The target is the archaeal 30S ribosomal protein S17.

Target sequence: MATKARKKEAEKNSGKKEAKETESVSCNDIKCPFHGTLSVRGRTFEGRVIKKFPKRAVIEFERVVYSKKYERYSKARTRIHAKLPDCLSSSVKVGDYIQVRECRPLSKIIRFVVLKKTESGKDEKPAGAEK

Starting nanobody, numbered sequentially rather than by an antibody scheme: EVQLVESGGGVVQPGGSLRLSCAASGSSFGFDISAWYRQAPGKQRELVALIEADGDIYSADSVKGRFTISRVNAKDTVYLQMNSLRPEDTALYYCYMDRLGYYYDNDYWGQGTLVTVSS

Predicted structure:
Amino acid sequence: MATKARKKEAEKNSGKKEAKETESVSCNDIKCPFHGTLSVRGRTFEGRVIKKFPKRAVIEFERVVYSKKYERYSKARTRIHAKLPDCLSSSVKVGDYIQVRECRPLSKIIRFVVLKKTESGKDEKPAGAEK
Amino acid sequence: EVQLVESGGGVVQPGGSLRLSCAASGSSFGFDISAWYRQAPGKQRELVALIEADGDIYSADSVKGRFTISRVNAKDTVYLQMNSLRPEDTALYYCYMDRLGYYYDNDYWGQGTLVTVSS
Repeated sequence: MATKARKKEAEKNSGKKEAKETESVSCNDIKCPFHGTLSVRGRTFEGRVIKKFPKRAVIEFERVVYSKKYERYSKARTRIHAKLPDCLSSSVKVGDYIQVRECRPLSKIIRFVVLKKTESGKDEKPAGAEK
Repeated sequence: EVQLVESGGGVVQPGGSLRLSCAASGSSFGFDISAWYRQAPGKQRELVALIEADGDIYSADSVKGRFTISRVNAKDTVYLQMNSLRPEDTALYYCYMDRLGYYYDNDYWGQGTLVTVSS
């Protein structure tokens, strides 16, 4: 039996993580990385959800690229279409920040799966009445 | 320019069946997501069924077991087979397709086809 302090820390971290991932979700999605058979590997990205469907989330982020032709830096937008597991489908909304990770190709376009929400987006209304 | 044309709507008795079709025209690009939405009088438009690029299907709880979405990619055509129709299925049904392969996503909507279920 682990010492009181070790057991407390291990149970705290393990129980908290496992309880959140296992008890909060009922999922029959065969392509879920947590509850199905989909394995994830490779690169991980984070971005804001710009479009959402029941089984897909699209994120976008900007990156700075150097143009050799024009010898200057510019911005480029990158979009990733990610599989949205059924267990996350109701919790992920447009405007949220989510983490996606590479998986086996699920389609021509879908090569990433959503792992978690990293930050809830407040709905961005054009609050300023600017002309 | 891409246009979506729905067909197959009409008047049917409760328990009857209809098959809706939606064909896309004007593009050499295939579509990624295809779906059917509906809007009943006095209600907001709701997603009825959706088919993903990999063939995964979503159906609303209200139509599970009765409606089946399918797609023929070579024809850029999506179908909705509606069985065991009920009066509450009366609505204007809209085809939706999302086109990929450009720098920007393009959403396309049909004009709608009316389905009326009454005795």

All the structures and binding effects described here were computed, and none was measured.

## Round 1: positions 52 and 107

Replacing the binder's glutamate 52 with aspartate and aspartate 107 with glutamine gave weaker predicted binding than the parent, which here was the starting design. Glu52, in CDR2, had rested against the target's Lys55 and Arg56 and formed a salt bridge with the arginine. Asp107, in CDR3, had paired with the target's Lys51.

The variant could not be placed reliably on the target, so its contacts were unknown. Aspartate keeps the charge of glutamate but has a shorter reach, while glutamine has no charge to offer a lysine. Either could have mattered, and neither was kept.

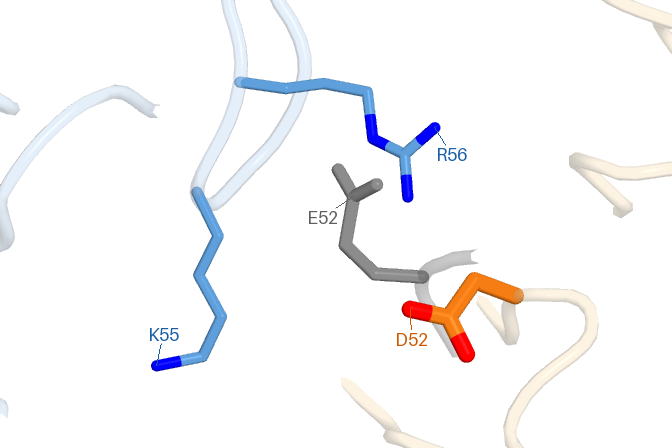
Glutamate 52 to aspartate beside the target's Lys55 and Arg56, with the old side chain in gray, the new one in orange and target residues in blue. Throughout, dashed lines are the polar contacts of just the one model drawn; only those that persist from model to model count as bonds in the text.

## Round 2: positions 33 and 105

With isoleucine 33 changed to aspartate and aspartate 105 to glutamine, the modelled complex seemed much more loosely bound. The binder's Ile33, in CDR1, had been tucked against the target's Phe53 and Arg56, and Asp105, in CDR3, had made a salt bridge with the target's Arg79.

No trustworthy binding orientation emerged. Putting a charge against a phenyl ring and neutralizing an ion pair were both plausible costs, and this round could not separate them. The parent stayed.

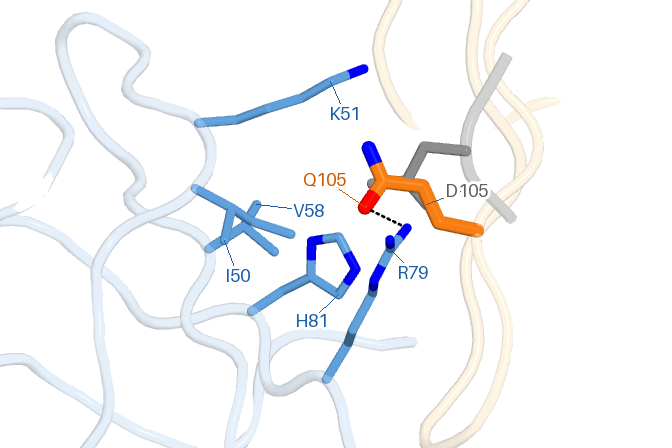
Aspartate 105 to glutamine, with target residues including Lys51, Arg79 and His81.

## Round 3: positions 57 and 58

Isoleucine 57 to phenylalanine, together with tyrosine 58 to asparagine, was likely a setback. In the binder's CDR2, Ile57 had only grazed the target's Lys55, and Phe57 found no consistent partner. Asn58 still lay against the target's Pro54, as the tyrosine had.

Nearby, the binder's Asp54 lost its salt bridge to the target's Lys31, and its Asp56 came away from Lys55. The pair may have unsettled the loop, though these contacts did not establish the cause. Both replacements were dropped.

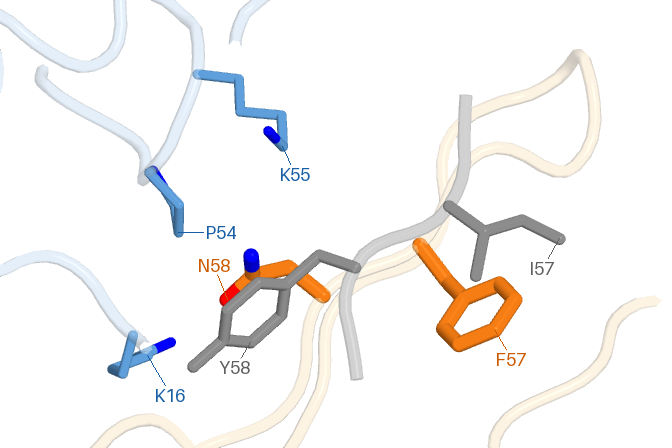
Tyrosine 58 to asparagine and isoleucine 57 to phenylalanine, with the target's Lys16, Pro54 and Lys55.

## Round 4: position 98

Aspartate 98 to tyrosine was a predicted gain for binding. The binder's Asp98, in CDR3, had formed a salt bridge with the target's Lys51. Tyrosine gave that up and settled against Lys51, Phe53 and His81, all on the target's strands. The binder's Tyr103 also picked up a backbone hydrogen bond to the target's Arg79.

An acid looks like the natural partner for so basic a target, but exposed salt bridges compete with water. A ring that could cover both the hydrocarbon stem of a lysine and its aromatic neighbors was apparently worth more. The Tyr98 design became the parent.

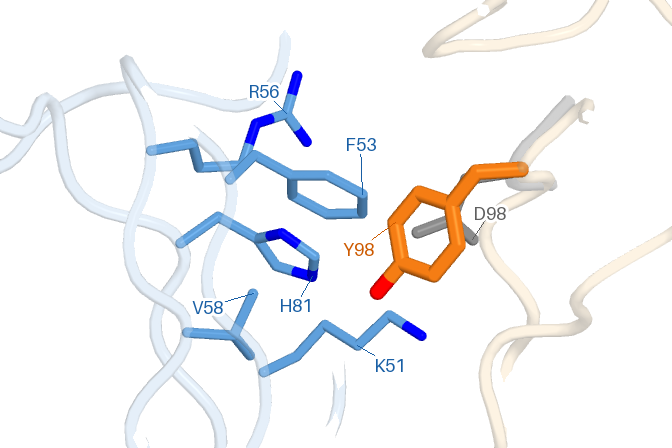
Aspartate 98 to tyrosine among the target's Lys51, Phe53, Arg56, Val58 and His81.

## Round 5: positions 52 and 107

Glutamate 52 to glutamine and aspartate 107 to tryptophan made what was likely a far poorer binder than the parent. The binder's Glu52 had been paired with the target's Arg56, and its Asp107 with Lys51. These replacements removed both negative charges and added a bulky ring, and the variant had no dependable pose.

As in round 1, the result suggested that at least one of these acids mattered, without revealing which. The parent kept both.

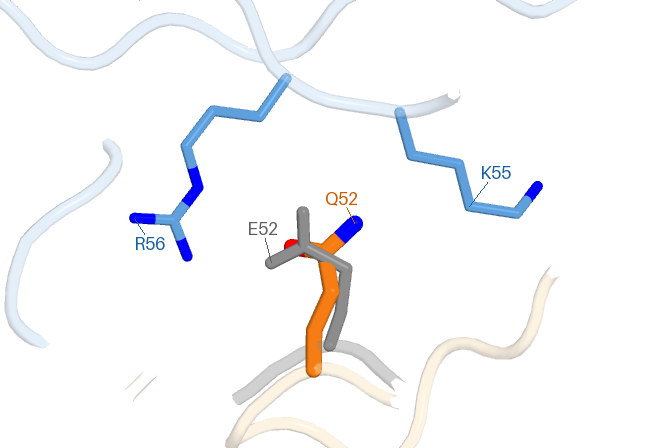
Glutamate 52 to glutamine near the target's Lys55 and Arg56, with the variant laid onto the earlier design's pose.

## Round 6: position 33

Once isoleucine 33 became tryptophan, predicted affinity was much lower. The compact Ile33 had fitted against the target's Phe53 and Arg56, whereas the tryptophan variant could not be positioned with confidence.

This replacement came alone, so the loss belonged to position 33. Tryptophan often pairs well with phenylalanine and arginine, but here there may have been no room for it. Isoleucine stayed.

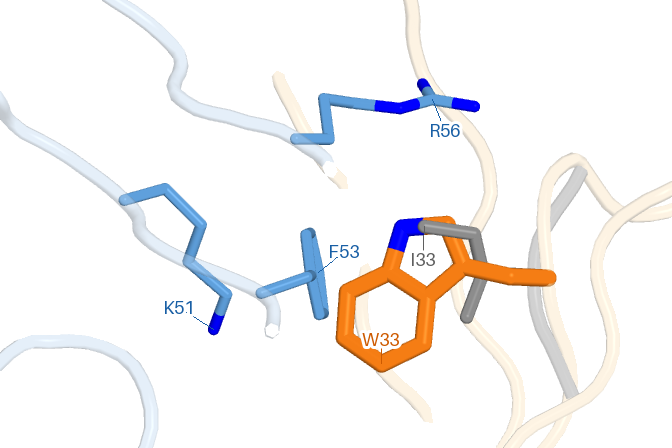
Isoleucine 33 to tryptophan near the target's Lys51, Phe53 and Arg56, with the variant laid onto the earlier design's pose.

## Round 7: position 101

Set against the parent, glycine 101 to serine was roughly equivalent in predicted binding. Gly101, in the binder's CDR3, had made a backbone hydrogen bond to the target's Arg79. Serine held no lasting contact, and the backbone bond from the binder's Tyr103 to Arg79 disappeared too.

These bonds therefore seemed to contribute little overall, perhaps because water could replace them. Serine was not carried forward.

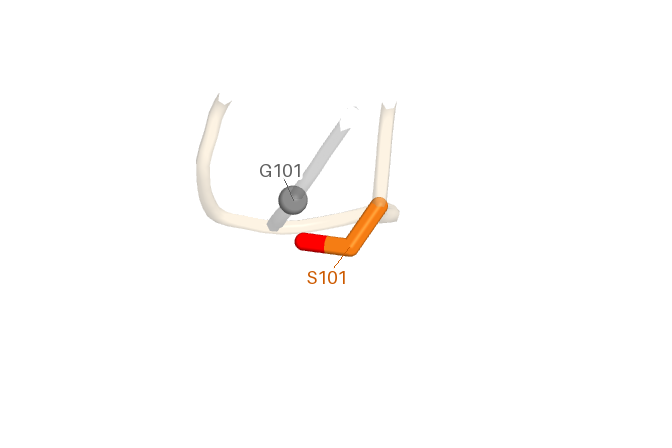
Glycine 101 to serine, with no target residue close enough to be drawn.

## Round 8: positions 102 and 104

With tyrosine 102 changed to lysine and tyrosine 104 to phenylalanine, the modelled complex seemed about as tightly bound as before. Both CDR3 tyrosines had merely brushed the target's Arg79. Lys102 lost that touch, while Phe104 kept it.

Side chains so near the margin probably had little to lose. The parent was unchanged.

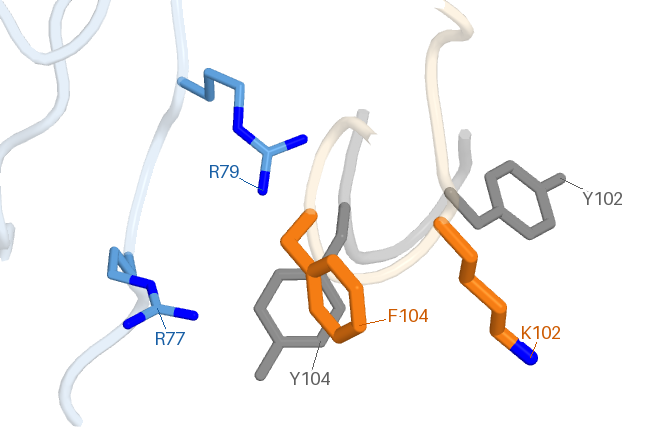
Tyrosine 104 to phenylalanine and tyrosine 102 to lysine, with the target's Arg77 and Arg79.

## Round 9: positions 34 and 98

Serine 34 to methionine, combined with tyrosine 98 back to aspartate, was likely a major setback. Neither residue at the binder's position 34, in CDR1, engaged the target consistently. Asp98 recovered its salt bridge to the target's Lys51 and touched Phe53, but lacked the ring's packing against Lys51 and His81.

The direction agreed with round 4, which had isolated the advantage of tyrosine. The larger methionine may have added a cost within the nanobody itself. Neither replacement was kept.

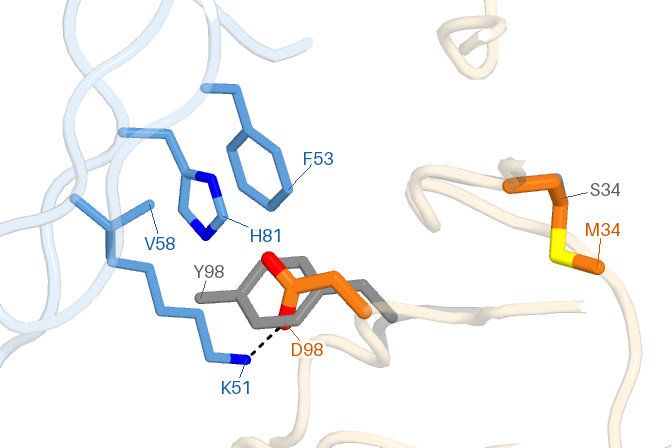
Tyrosine 98 to aspartate and serine 34 to methionine, with the target's Lys51, Phe53, Val58 and His81 and the old binder laid onto the new pose.

## Round 10: position 33

Isoleucine 33 to lysine was a large predicted loss for binding. The parent's snug contact with the target's Phe53 and Arg56 gave way to a complex with no reliable arrangement.

Lysine would have brought a positive charge close to Arg56, but repulsion could not explain the loss with tryptophan as well. The simpler inference was that this spot needed a nonpolar side chain of modest size. Ile33 was retained.

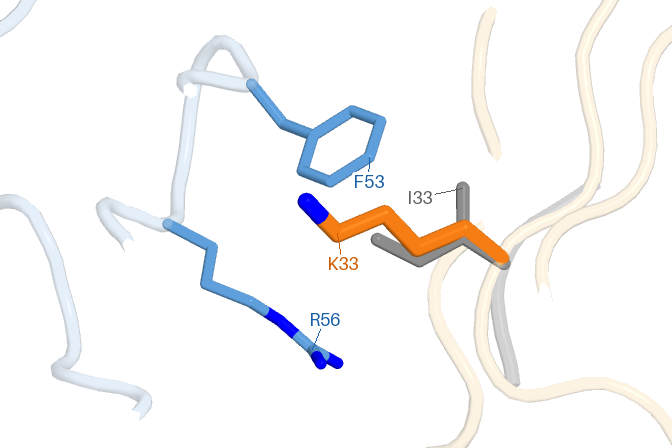
Isoleucine 33 to lysine beside the target's Phe53 and Arg56, with the variant laid onto the earlier design's pose.

## Round 11: positions 33 and 98

A nanobody carrying isoleucine 33 to tryptophan and tyrosine 98 to valine was likely a much poorer binder than the parent. Both original residues had leaned on the target's Phe53, with Ile33 also meeting Arg56 and Tyr98 reaching Lys51 and His81. The variant's placement was too uncertain to read.

Trp33 alone had already caused a large predicted loss, so little could be learned about valine, except that it did not rescue the design. The parent stood.

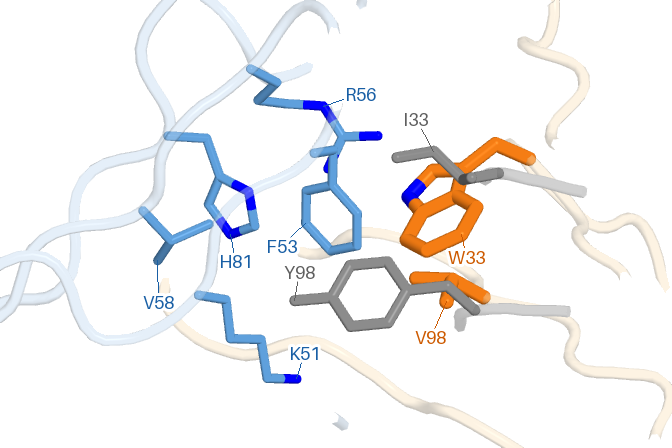
Isoleucine 33 to tryptophan and tyrosine 98 to valine, with the target's Lys51, Phe53, Arg56, Val58 and His81.

## Round 12: position 58

After tyrosine 58 was replaced with glutamate, predicted affinity was essentially unchanged. The binder's Glu58 kept the contact with the target's Pro54 and also lay against Lys55. Meanwhile, the binder's Asp54 and Asp56 lost their salt bridges to the target's Lys31, and Glu52 no longer packed against Arg56.

Gains and losses may have balanced, or the Lys31 bridges may have been worth little. Either way, position 58 did not seem to require a ring, and a lost Lys31 bridge looked an insufficient explanation for round 3. Glutamate was not adopted.

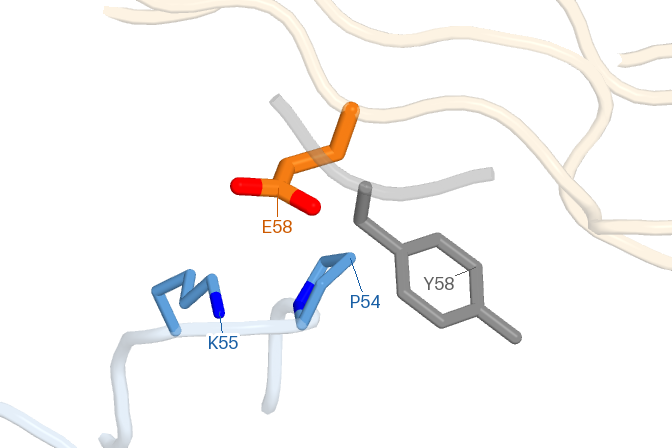
Tyrosine 58 to glutamate beside the target's Pro54 and Lys55.

## Round 13: positions 57 and 100

Compared with the parent, isoleucine 57 to leucine plus leucine 100 to methionine gave stronger predicted binding. The binder's Leu57 skimmed the target's Lys55 just as isoleucine had, and Met100, in CDR3, kept leucine's contacts with the target's His81 and Ile109.

The differences appeared elsewhere. The binder's Asp32 and Ala53 now packed against Ile109, while its Asp56 came near the like-charged Asp29 of the target. A flexible methionine may have let the loops close more fully around Ile109, but neither replacement was tested alone. Both went into the new parent.

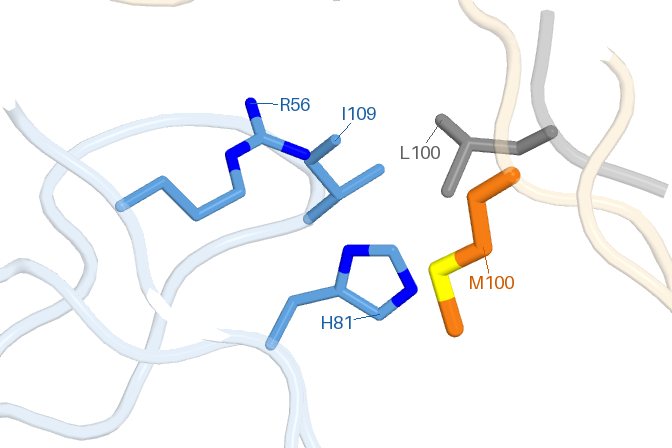
Leucine 100 to methionine, with the target's Arg56, His81 and Ile109.

## Round 14: position 105

With aspartate 105 changed to lysine, the modelled complex seemed more loosely bound. In this parent, the binder's Asp105 had formed a hydrogen bond with the target's His81. Lysine found no stable partner, and the nanobody shifted on the target.

The binder's Leu50, Met100 and Tyr102 gained contacts with the target's Pro54, Ile110 and Arg79, respectively. However, the binder's Asp32 lost its salt bridge to Arg56 and its contact with Ile109, and Ile33 left Arg56. A positive charge probably sat poorly by this basic surface, with effects reaching as far as CDR1. Asp105 stayed.

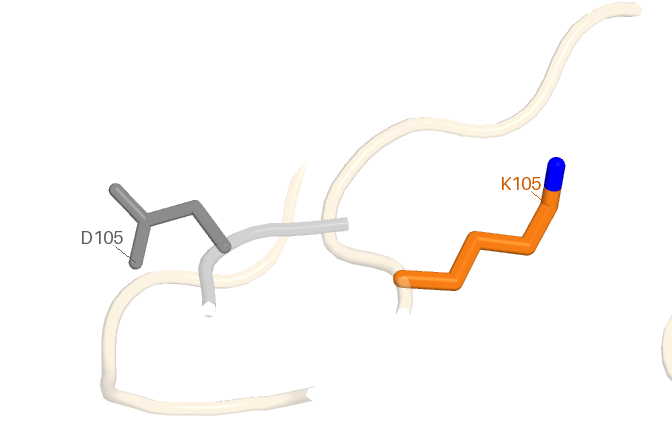
Aspartate 105 to lysine, with the old binder laid onto the new pose and no target residue close enough to be drawn.

## Round 15: positions 96 and 98

Tyrosine 96 to serine, alongside tyrosine 98 to phenylalanine, was likely a severe setback. Tyr96, in the binder's CDR3, had pressed against the target's Phe53, and serine no longer did. Phe98 preserved the contacts with the target's Lys51, Phe53 and His81. Elsewhere, the binder's Asp32 lost its salt bridge to Arg56, Glu52 stopped packing on that arginine, and Ala53 left Ile109.

The missing ring at 96 was the likelier cause, although a role for the hydroxyl of Tyr98 could not be excluded. Both replacements were discarded.

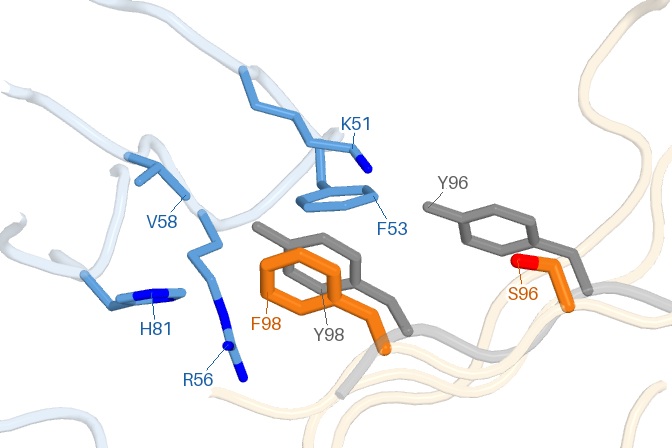
Tyrosine 98 to phenylalanine and tyrosine 96 to serine, with the target's Lys51, Phe53, Arg56, Val58 and His81.

## What the target wants

The best design came from round 13 and carried aspartate 98 to tyrosine, isoleucine 57 to leucine and leucine 100 to methionine. It was predicted to bind far better than the starting nanobody, with moderate confidence in the modelled interface.

Final sequence: EVQLVESGGGVVQPGGSLRLSCAASGSSFGFDISAWYRQAPGKQRELVALIEADGDLYSADSVKGRFTISRVNAKDTVYLQMNSLRPEDTALYYCYMYRMGYYYDNDYWGQGTLVTVSS

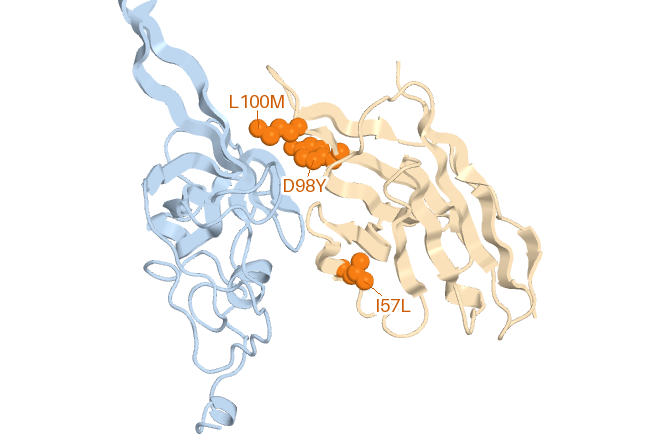
The whole final complex, with the target in pale blue, the binder in pale orange and side chains that differ from the start as orange spheres.

Above all, the predictions favored close nonpolar packing around the target's Phe53, supplied by the binder's Ile33, Leu50, Tyr96 and Tyr98. The clearest preferences were for compact isoleucine at 33 and for tyrosine over aspartate at 98, with weaker evidence for a ring at 96. Met100 extended the packing to the target's His81 and Ile109, though it shared the credit with Leu57.

Around that core, the favored design kept acids facing the target's basic side chains. The binder's Asp32 and Glu52 met Arg56, Asp107 met Lys51, and Asp105 hydrogen-bonded to His81. Positions 58, 101, 102 and 104 looked more forgiving, as did the salt bridges to the target's Lys31.

The predictions argued against bulk or charge at 33, lysine at 105, and changing the acids at 52 and 107 together. They also argued against giving up the ring at 98 for a salt bridge: even on this strongly basic target, covering the patch around Phe53 appeared to count for more.